# Nanobody variants against thiamine biosynthesis protein S

The starting design is a nanobody that sits against thiamine biosynthesis protein S from Chattonellales, with CDR3 along a target strand, CDR2 against a helix and loop, and framework residues beside the target's N-terminus.

Target sequence: MRAKKLLSKTITVTLNGETYSIKSFKKISLYHFIVFLGYQFSLIAIEYNNTIITESSSKTLWLKNNSQIEIVTIVGGG

Starting nanobody: QVQLVESGGGMVQPGGSLRLSCAASGFSINGYIMSWVRRAPGKGPEWVSMIVSKIGLTDYADSVKGRFTISRDNAKNTLYLQMNSLKPEDTALYYCARDDFVSINPEPDIWGQGTQVTVSS

The two are predicted to dock like this:
């Protein structure tokens, strides 16, 4: 449906080296992306374009095209 | 087999309300963007509303903000559109649609057959 595609934007990001397409009708926060994928923030550390991002900061970080996201699991009693 | 079936359309006076339903089968709406799109007589398709079902993120066209509410019931695998304060300009064939949100391999759009909403005196 052309009107729907004209209203949505597609961006590409990498997550741990894997390329993902994200479609949306509005800008998408890093928070929304992480939650959608099912991660628990207490169990991970997040880098966005080589910057460590906290859960609170992720809620106002709007994903940009060609961004690099790295997620690592925090294990071993940190 | 993947299918979307809309229902709840009908004829209503201006100022009235209708609630549309969209029953999905063959996939879980939880993993997708679900949308309502309408096609008025003589016009192309117009996006109305969307929800990212898993996280509840919604958006609306300016022409319907404050009057329409999109929602879903993930347990019933069903999308809804509550339409209040209906205007003649809302007269259209209403479709629900599935689209990717986050994907490695994009899938084709899925559309229902539509349900007619007619708002007239």
């Amino acid at each position: 449906m052309r009107a729907k595609k004209l209203l949505s934007k597609t961006i590409t990001v990498t997550l741990n080296g894997e390329t993902y397409s994200i479609k949306s009708f509005k800008k998408i926060s890093l928070y929304h992306f992480i939650v959608f994928l099912g991660y628990q923030f207490s169990l991970i550390a997040i880098e966005y374009n080589n910057t460590i991002i906290t859960e609170s900061s992720s809620k106002t970080l709007w994903l940009k095209n060609n961004s690099q996201i790295e997620i690592v699991t925090i294990v071993g009693g940190g | 087999q993947v299918q979307l079936v809309e229902s709840g359309g009908g004829m209503v006076q201006p100022g009235g309300s209708l609630r549309l339903s969209c029953a999905a089968s063959g996939f879980s709406i939880n993993g997708y963007i679900m949308s309502w799109v309408r096609r008025a007589p003589g016009k192309g398709p117009e996006w109305v509303s969307m929800i990212v079902s898993k996280i509840g993120l919604t958006d609306y066209a300016d022409s319907v903000k404050g009057r329409f509410t999109i929602s879903r019931d993930n347990a019933k695998n069903t999308l809804y559109l509550q339409m209040n304060s209906l205007k003649p300009e809302d007269t259209a064939l209403y479709y629900c649609a599935r689209d990717d949100f986050v994907s490695i391999n994009p899938e084709p759009d899925i559309w229902g057959q539509g349900t007619q909403v007619t708002v007239s005196s």

All structures and outcomes here come from comparing computer predictions, and none was measured. Numbering is sequential along each chain, not by an antibody scheme, and every mutation is in the nanobody.

1. What happens with I33W/M50W, given that I33 touches target K23 and F25, and M50 also meets F25? Predicted affinity falls sharply from the start. No reliable binding pose emerges, perhaps because two tryptophans crowd the space around target F25.

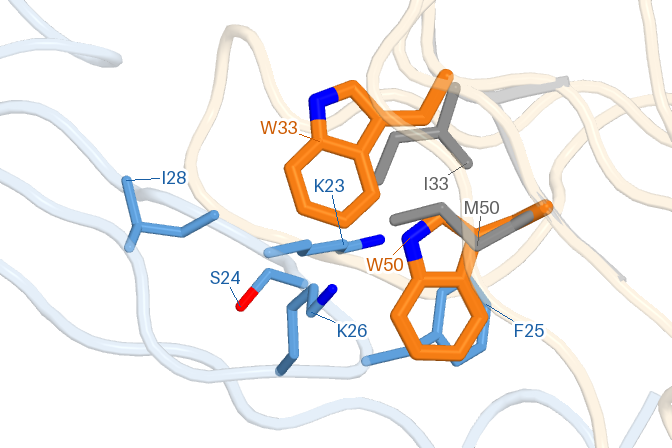
I33W/M50W laid onto the earlier pose near target K23 and F25, with old side chains gray, new ones orange and target residues blue. Only one of the repeated predictions is pictured each time, with dashes for its possible hydrogen bonds; only those that persist from model to model count as bonds in the text.

2. M50 lies against target F25, T58's backbone hydrogen-bonds to target K26, D99 forms a salt bridge with target K23, and D109 grazes target M1, K4 and K5. How does M50I/T58S/D99E/D109P fare? It far outperforms the start in silico and becomes the best design so far. The first three positions keep their contacts, P109 has no stable partner, and L57 loses target K26. These contacts do not explain the gain.

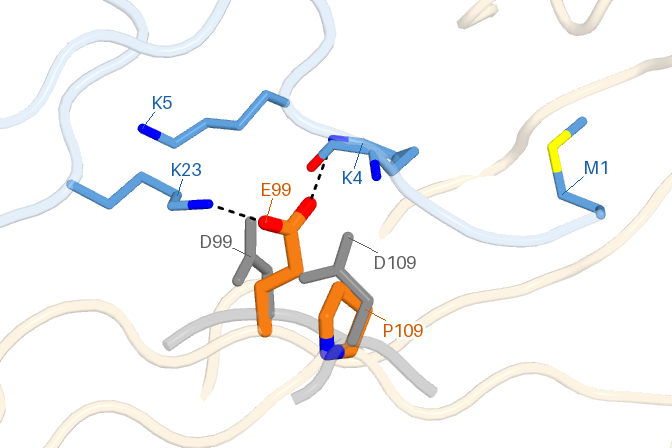
D99E and D109P with target M1, K4, K5 and K23.

3. What does G31L/V102W do, where G31 skims target F36 and V102 nestles among target Y20, I22, F33 and F36? It is predicted to weaken binding greatly, leaving no dependable pose. Tryptophan may overfill that hydrophobic pocket, though G31L could also contribute.

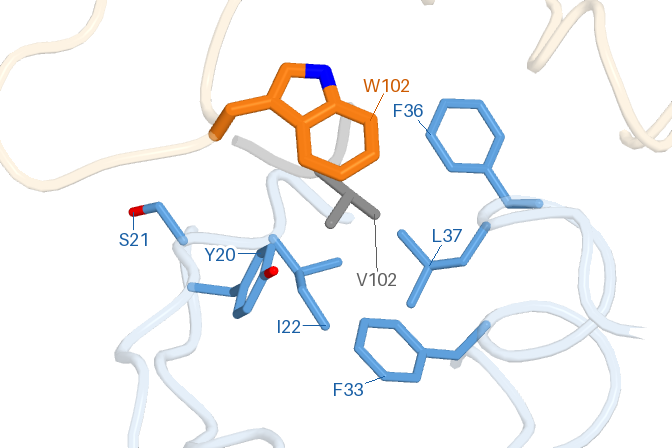
V102W laid onto the earlier pose among target Y20, I22, F33 and F36.

4. I50 touches target F25, and S103 shares a backbone hydrogen bond with target S21. Where does I50L/S103I rank? Far lower than the best design so far, and its placement is uncertain. Either a reshaped contact with target F25 or added bulk beside the paired backbones could be responsible.

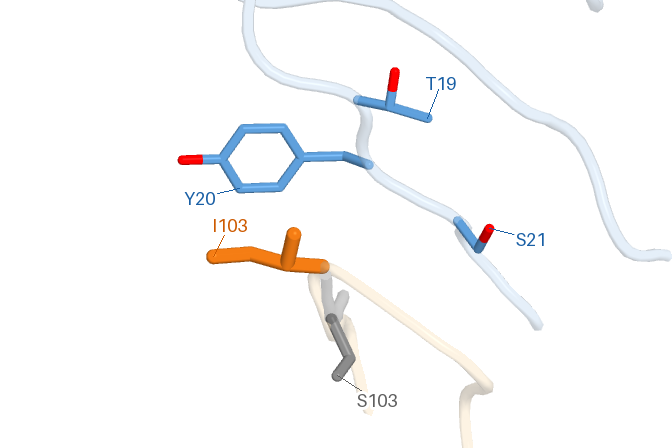
S103I beside target T19, Y20 and S21.

5. S58's backbone bonds to target K26, while V102 occupies the aromatic-lined pocket. What follows from S58T/V102L? Predicted affinity drops steeply, and no convincing complex forms. Since threonine made the same bond in the starting design, suspicion falls on leucine, which branches farther from the backbone than valine.

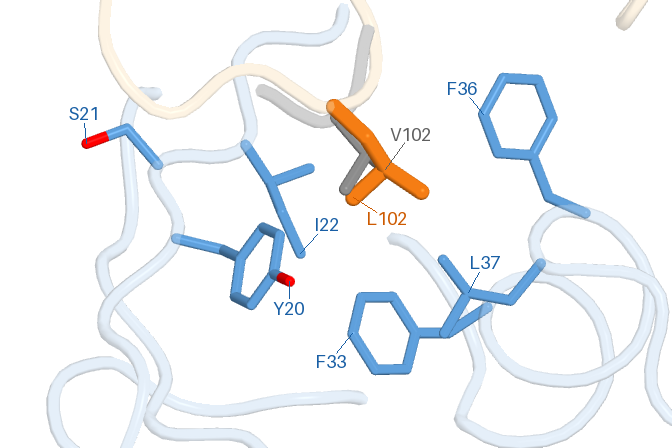
V102L with target Y20, I22, F33 and F36.

6. What about V102I alone, at the same contact with target Y20, I22, F33 and F36? It is predicted to strengthen binding and is carried forward. I102 keeps those partners and P106 gains target S21, although V37 loses target M1 and F101 loses target I22. Isoleucine probably fills the pocket more fully while preserving valine's branching at the beta carbon.

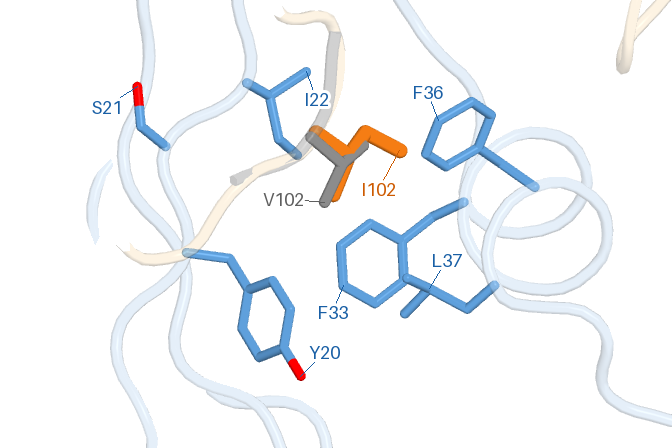
V102I with target Y20, I22, F33 and F36.

7. F101 rests on target I28 and F36 and bonds backbone to backbone with target K23. What is the effect of F101E? The variant underperforms badly in silico, with no trustworthy pose. The likely cost is trading an aromatic ring for a charge against a nonpolar surface.

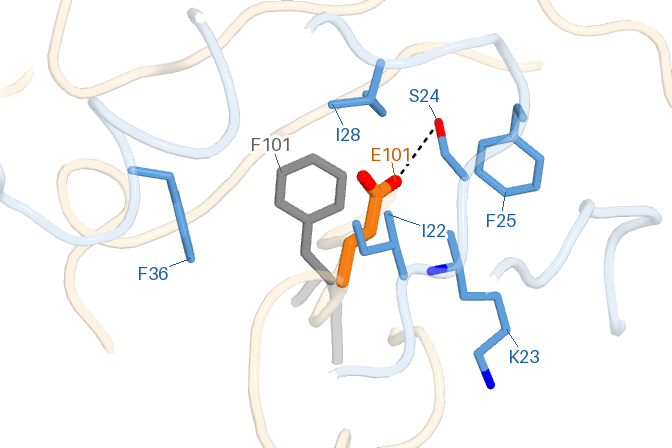
F101E near target K23, I28 and F36.

8. How does F101P/S103R compare, changing the residues whose backbones pair with target K23 and S21? It ranks far lower and cannot be placed with confidence. Proline lacks both the aromatic ring and a backbone amide hydrogen, so it may undo packing and pairing together; arginine's share is unresolved.

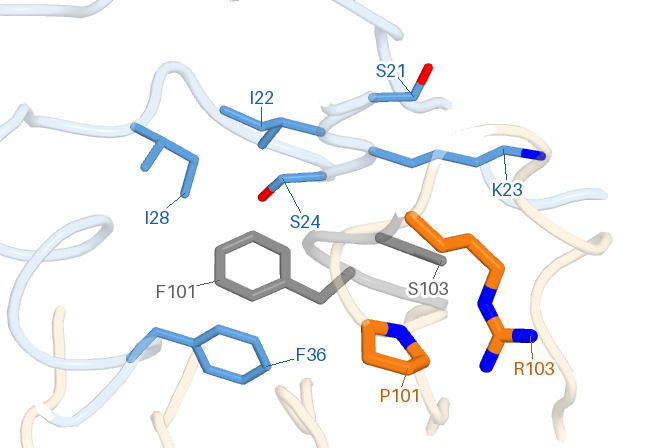
F101P/S103R along target S21, I22 and K23.

9. E99 makes the salt bridge to target K23, and I102 sits in the pocket between target Y20 and F36. What comes of E99H/I102W? It is predicted to diminish binding severely, and no clear pose remains. This again suggests that tryptophan is too large at 102, although the charge at 99 changes too.

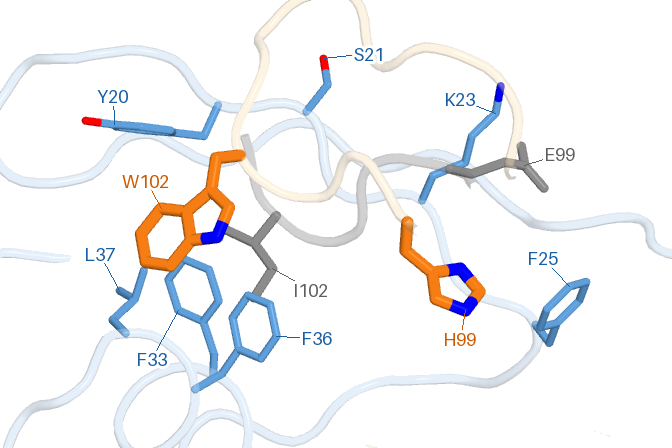
E99H/I102W with target Y20, K23, F33 and F36.

10. What does D59N do to a position touching target F25 and K26? Predicted affinity falls. N59 retains target F25 but loses K26. Because asparagine is nearly the same size as aspartate, the negative charge near that lysine is plausibly what helps.

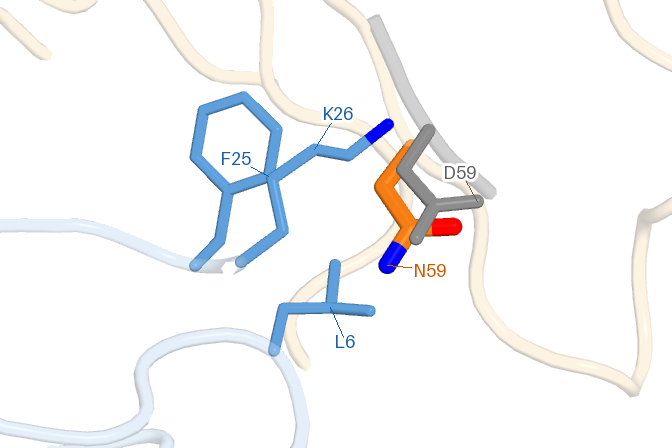
D59N near target L6, F25 and K26.

11. I55 leans on target H32, V35 and F36, I102 fills the pocket, and P106 meets target S21. How does I55R/D59W/I102V/P106S perform? It underperforms heavily in silico and has no settled pose. Returning to valine probably costs something, and a charge against the helix or bulk at 59 may add to it, but the effects cannot be separated.

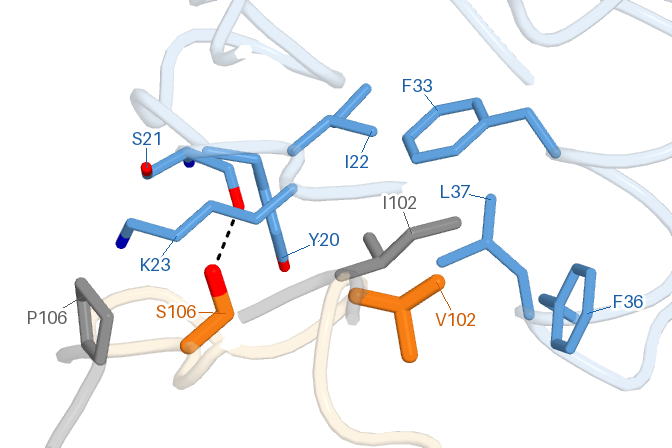
I102V and P106S with target Y20, S21, I22 and F36.

12. What if the only mutation is I55D, at that contact with target H32, V35 and F36? Binding is predicted to weaken greatly. D55 merely brushes target H32, while I33 loses target K23 and S58 loses its bond to target K26. A short, charged side chain seems unable to cover this largely hydrophobic helix face, loosening other contacts as well.

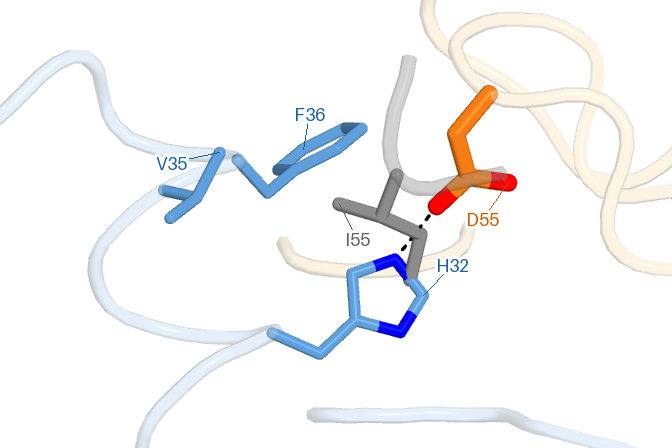
I55D facing target H32, V35 and F36.

13. F101 contacts target K23, I28 and F36, and S103 pairs with target S21. Where does F101L/S103R land? It ranks far lower, without a reliable pose. Leucine may be an inadequate substitute for the ring, or arginine, present in variant 8 too, may be poorly tolerated.

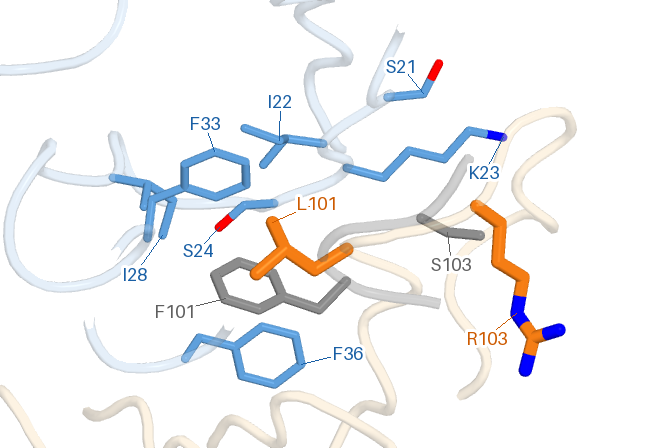
F101L/S103R with target S21, K23, I28 and F36.

14. Does E99D, which shortens the salt-bridge partner of target K23, make a difference? Predicted affinity is about unchanged, so E99 stays. D99 keeps the bridge and also packs against that lysine. Either acid appears to serve, suggesting that variant 2 owes its gain to its other mutations.

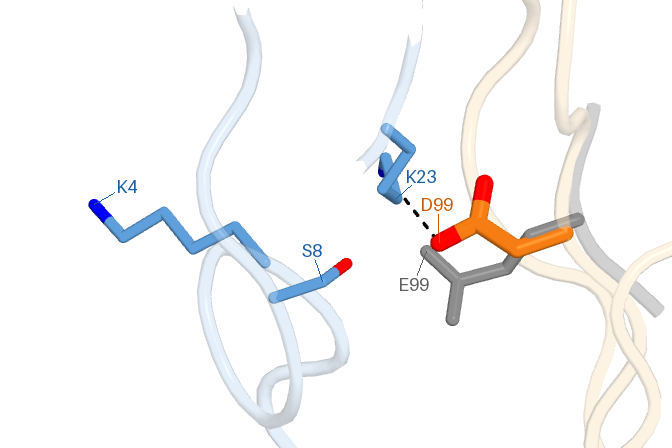
E99D near target K4, S8 and K23.

15. I33 touches target K23, I102 the pocket, I104 target E18 and Y20, and P106 target S21. What results from I33L/I102V/I104T/P106E? It is predicted to diminish binding sharply, and the pose becomes uncertain. Smaller or more polar CDR3 side chains may together remove too much packing along the target strand.

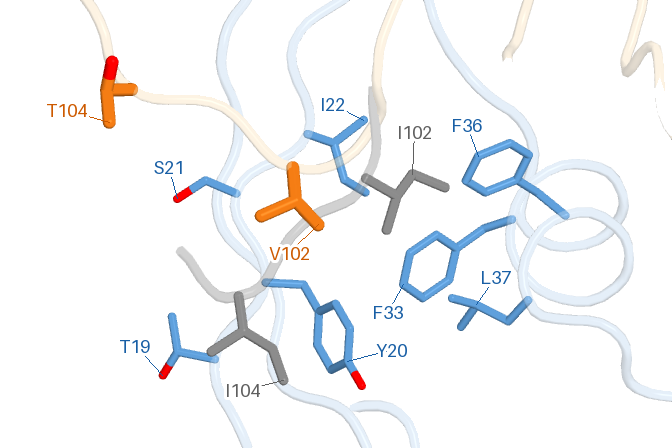
I102V and I104T with target T19, Y20, S21 and I22.

16. With I33 against target K23 and E99 salt-bridged to it, how does I33L/E99Q fare? Predicted affinity rises, making this the best design so far. L33 reaches both target K23 and F25, Q99 hardly contacts K23, and F101 gains target I22 and F25. Improved hydrophobic packing may outweigh the lost salt bridge, though neither mutation is tested alone.

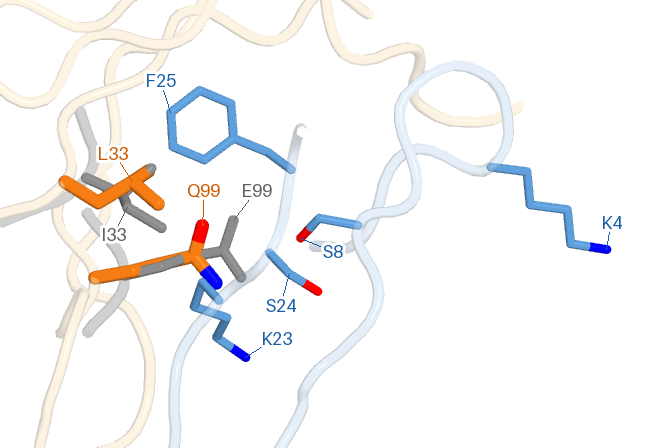
I33L/E99Q with target K23, S24 and F25.

17. V52 contacts target F25 and F36, and L57 contacts target F25, K26 and H32. What does V52Y/L57G bring? The variant ranks far lower. The nanobody shifts: Y52 meets target H32, G57 has no lasting contact, and I55, S58 and D59 lose target F36, K26 and F25, respectively. Tyrosine may push CDR2 out of place while glycine removes its support.

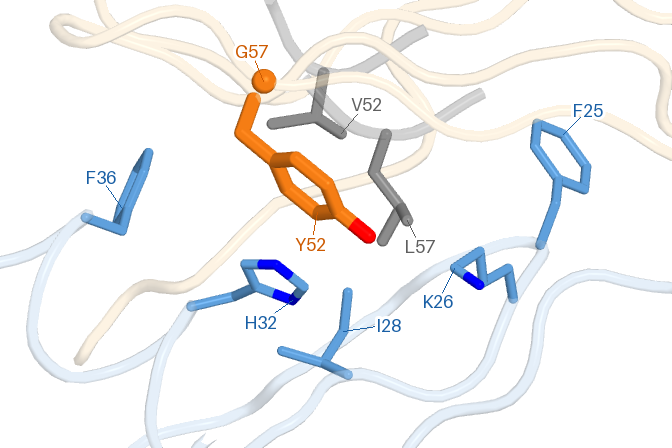
V52Y/L57G near target F25, K26, H32 and F36.

The best design overall is variant 16, which carries I33L/M50I/T58S/D99Q/V102I/D109P and far outperforms the start in silico.

Final nanobody: QVQLVESGGGMVQPGGSLRLSCAASGFSINGYLMSWVRRAPGKGPEWVSIIVSKIGLSDYADSVKGRFTISRDNAKNTLYLQMNSLKPEDTALYYCARQDFISINPEPPIWGQGTQVTVSS

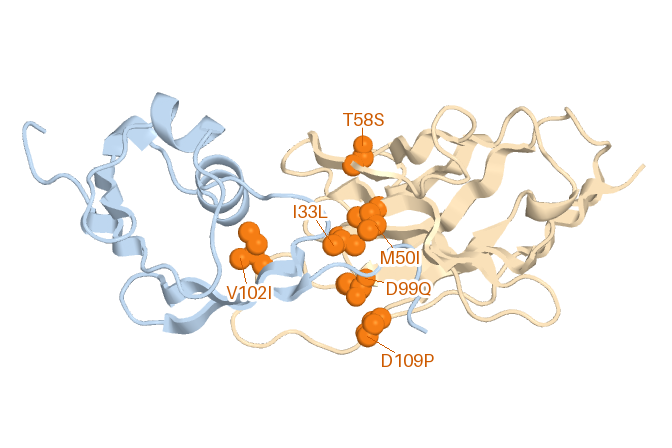
The final complex, with the target pale blue, the nanobody pale orange and side chains that differ from the start as orange spheres.

Against this target, the predictions favor closely fitted hydrophobic side chains around a backbone pairing. In CDR3, F101 and S103 hydrogen-bond to the backbone of target K23 and S21, with the phenylalanine ring covering the nearby nonpolar surface. Position 102 does best with beta-branched isoleucine among target Y20, I22, F33 and F36. Hydrophobic I55 suits the target helix, aliphatic L33, I50, V52 and L57 surround target F25, and aspartate is preferred to asparagine at 59. The salt bridge from 99 appears dispensable, at least alongside L33.

The predictions most clearly disfavor acidic residues at 55 and 101. On the less direct evidence of combined mutations, they also argue against leucine or tryptophan at 102, bulky replacements for S103, large aromatics at 33, 50 and 52, and glycine at 57.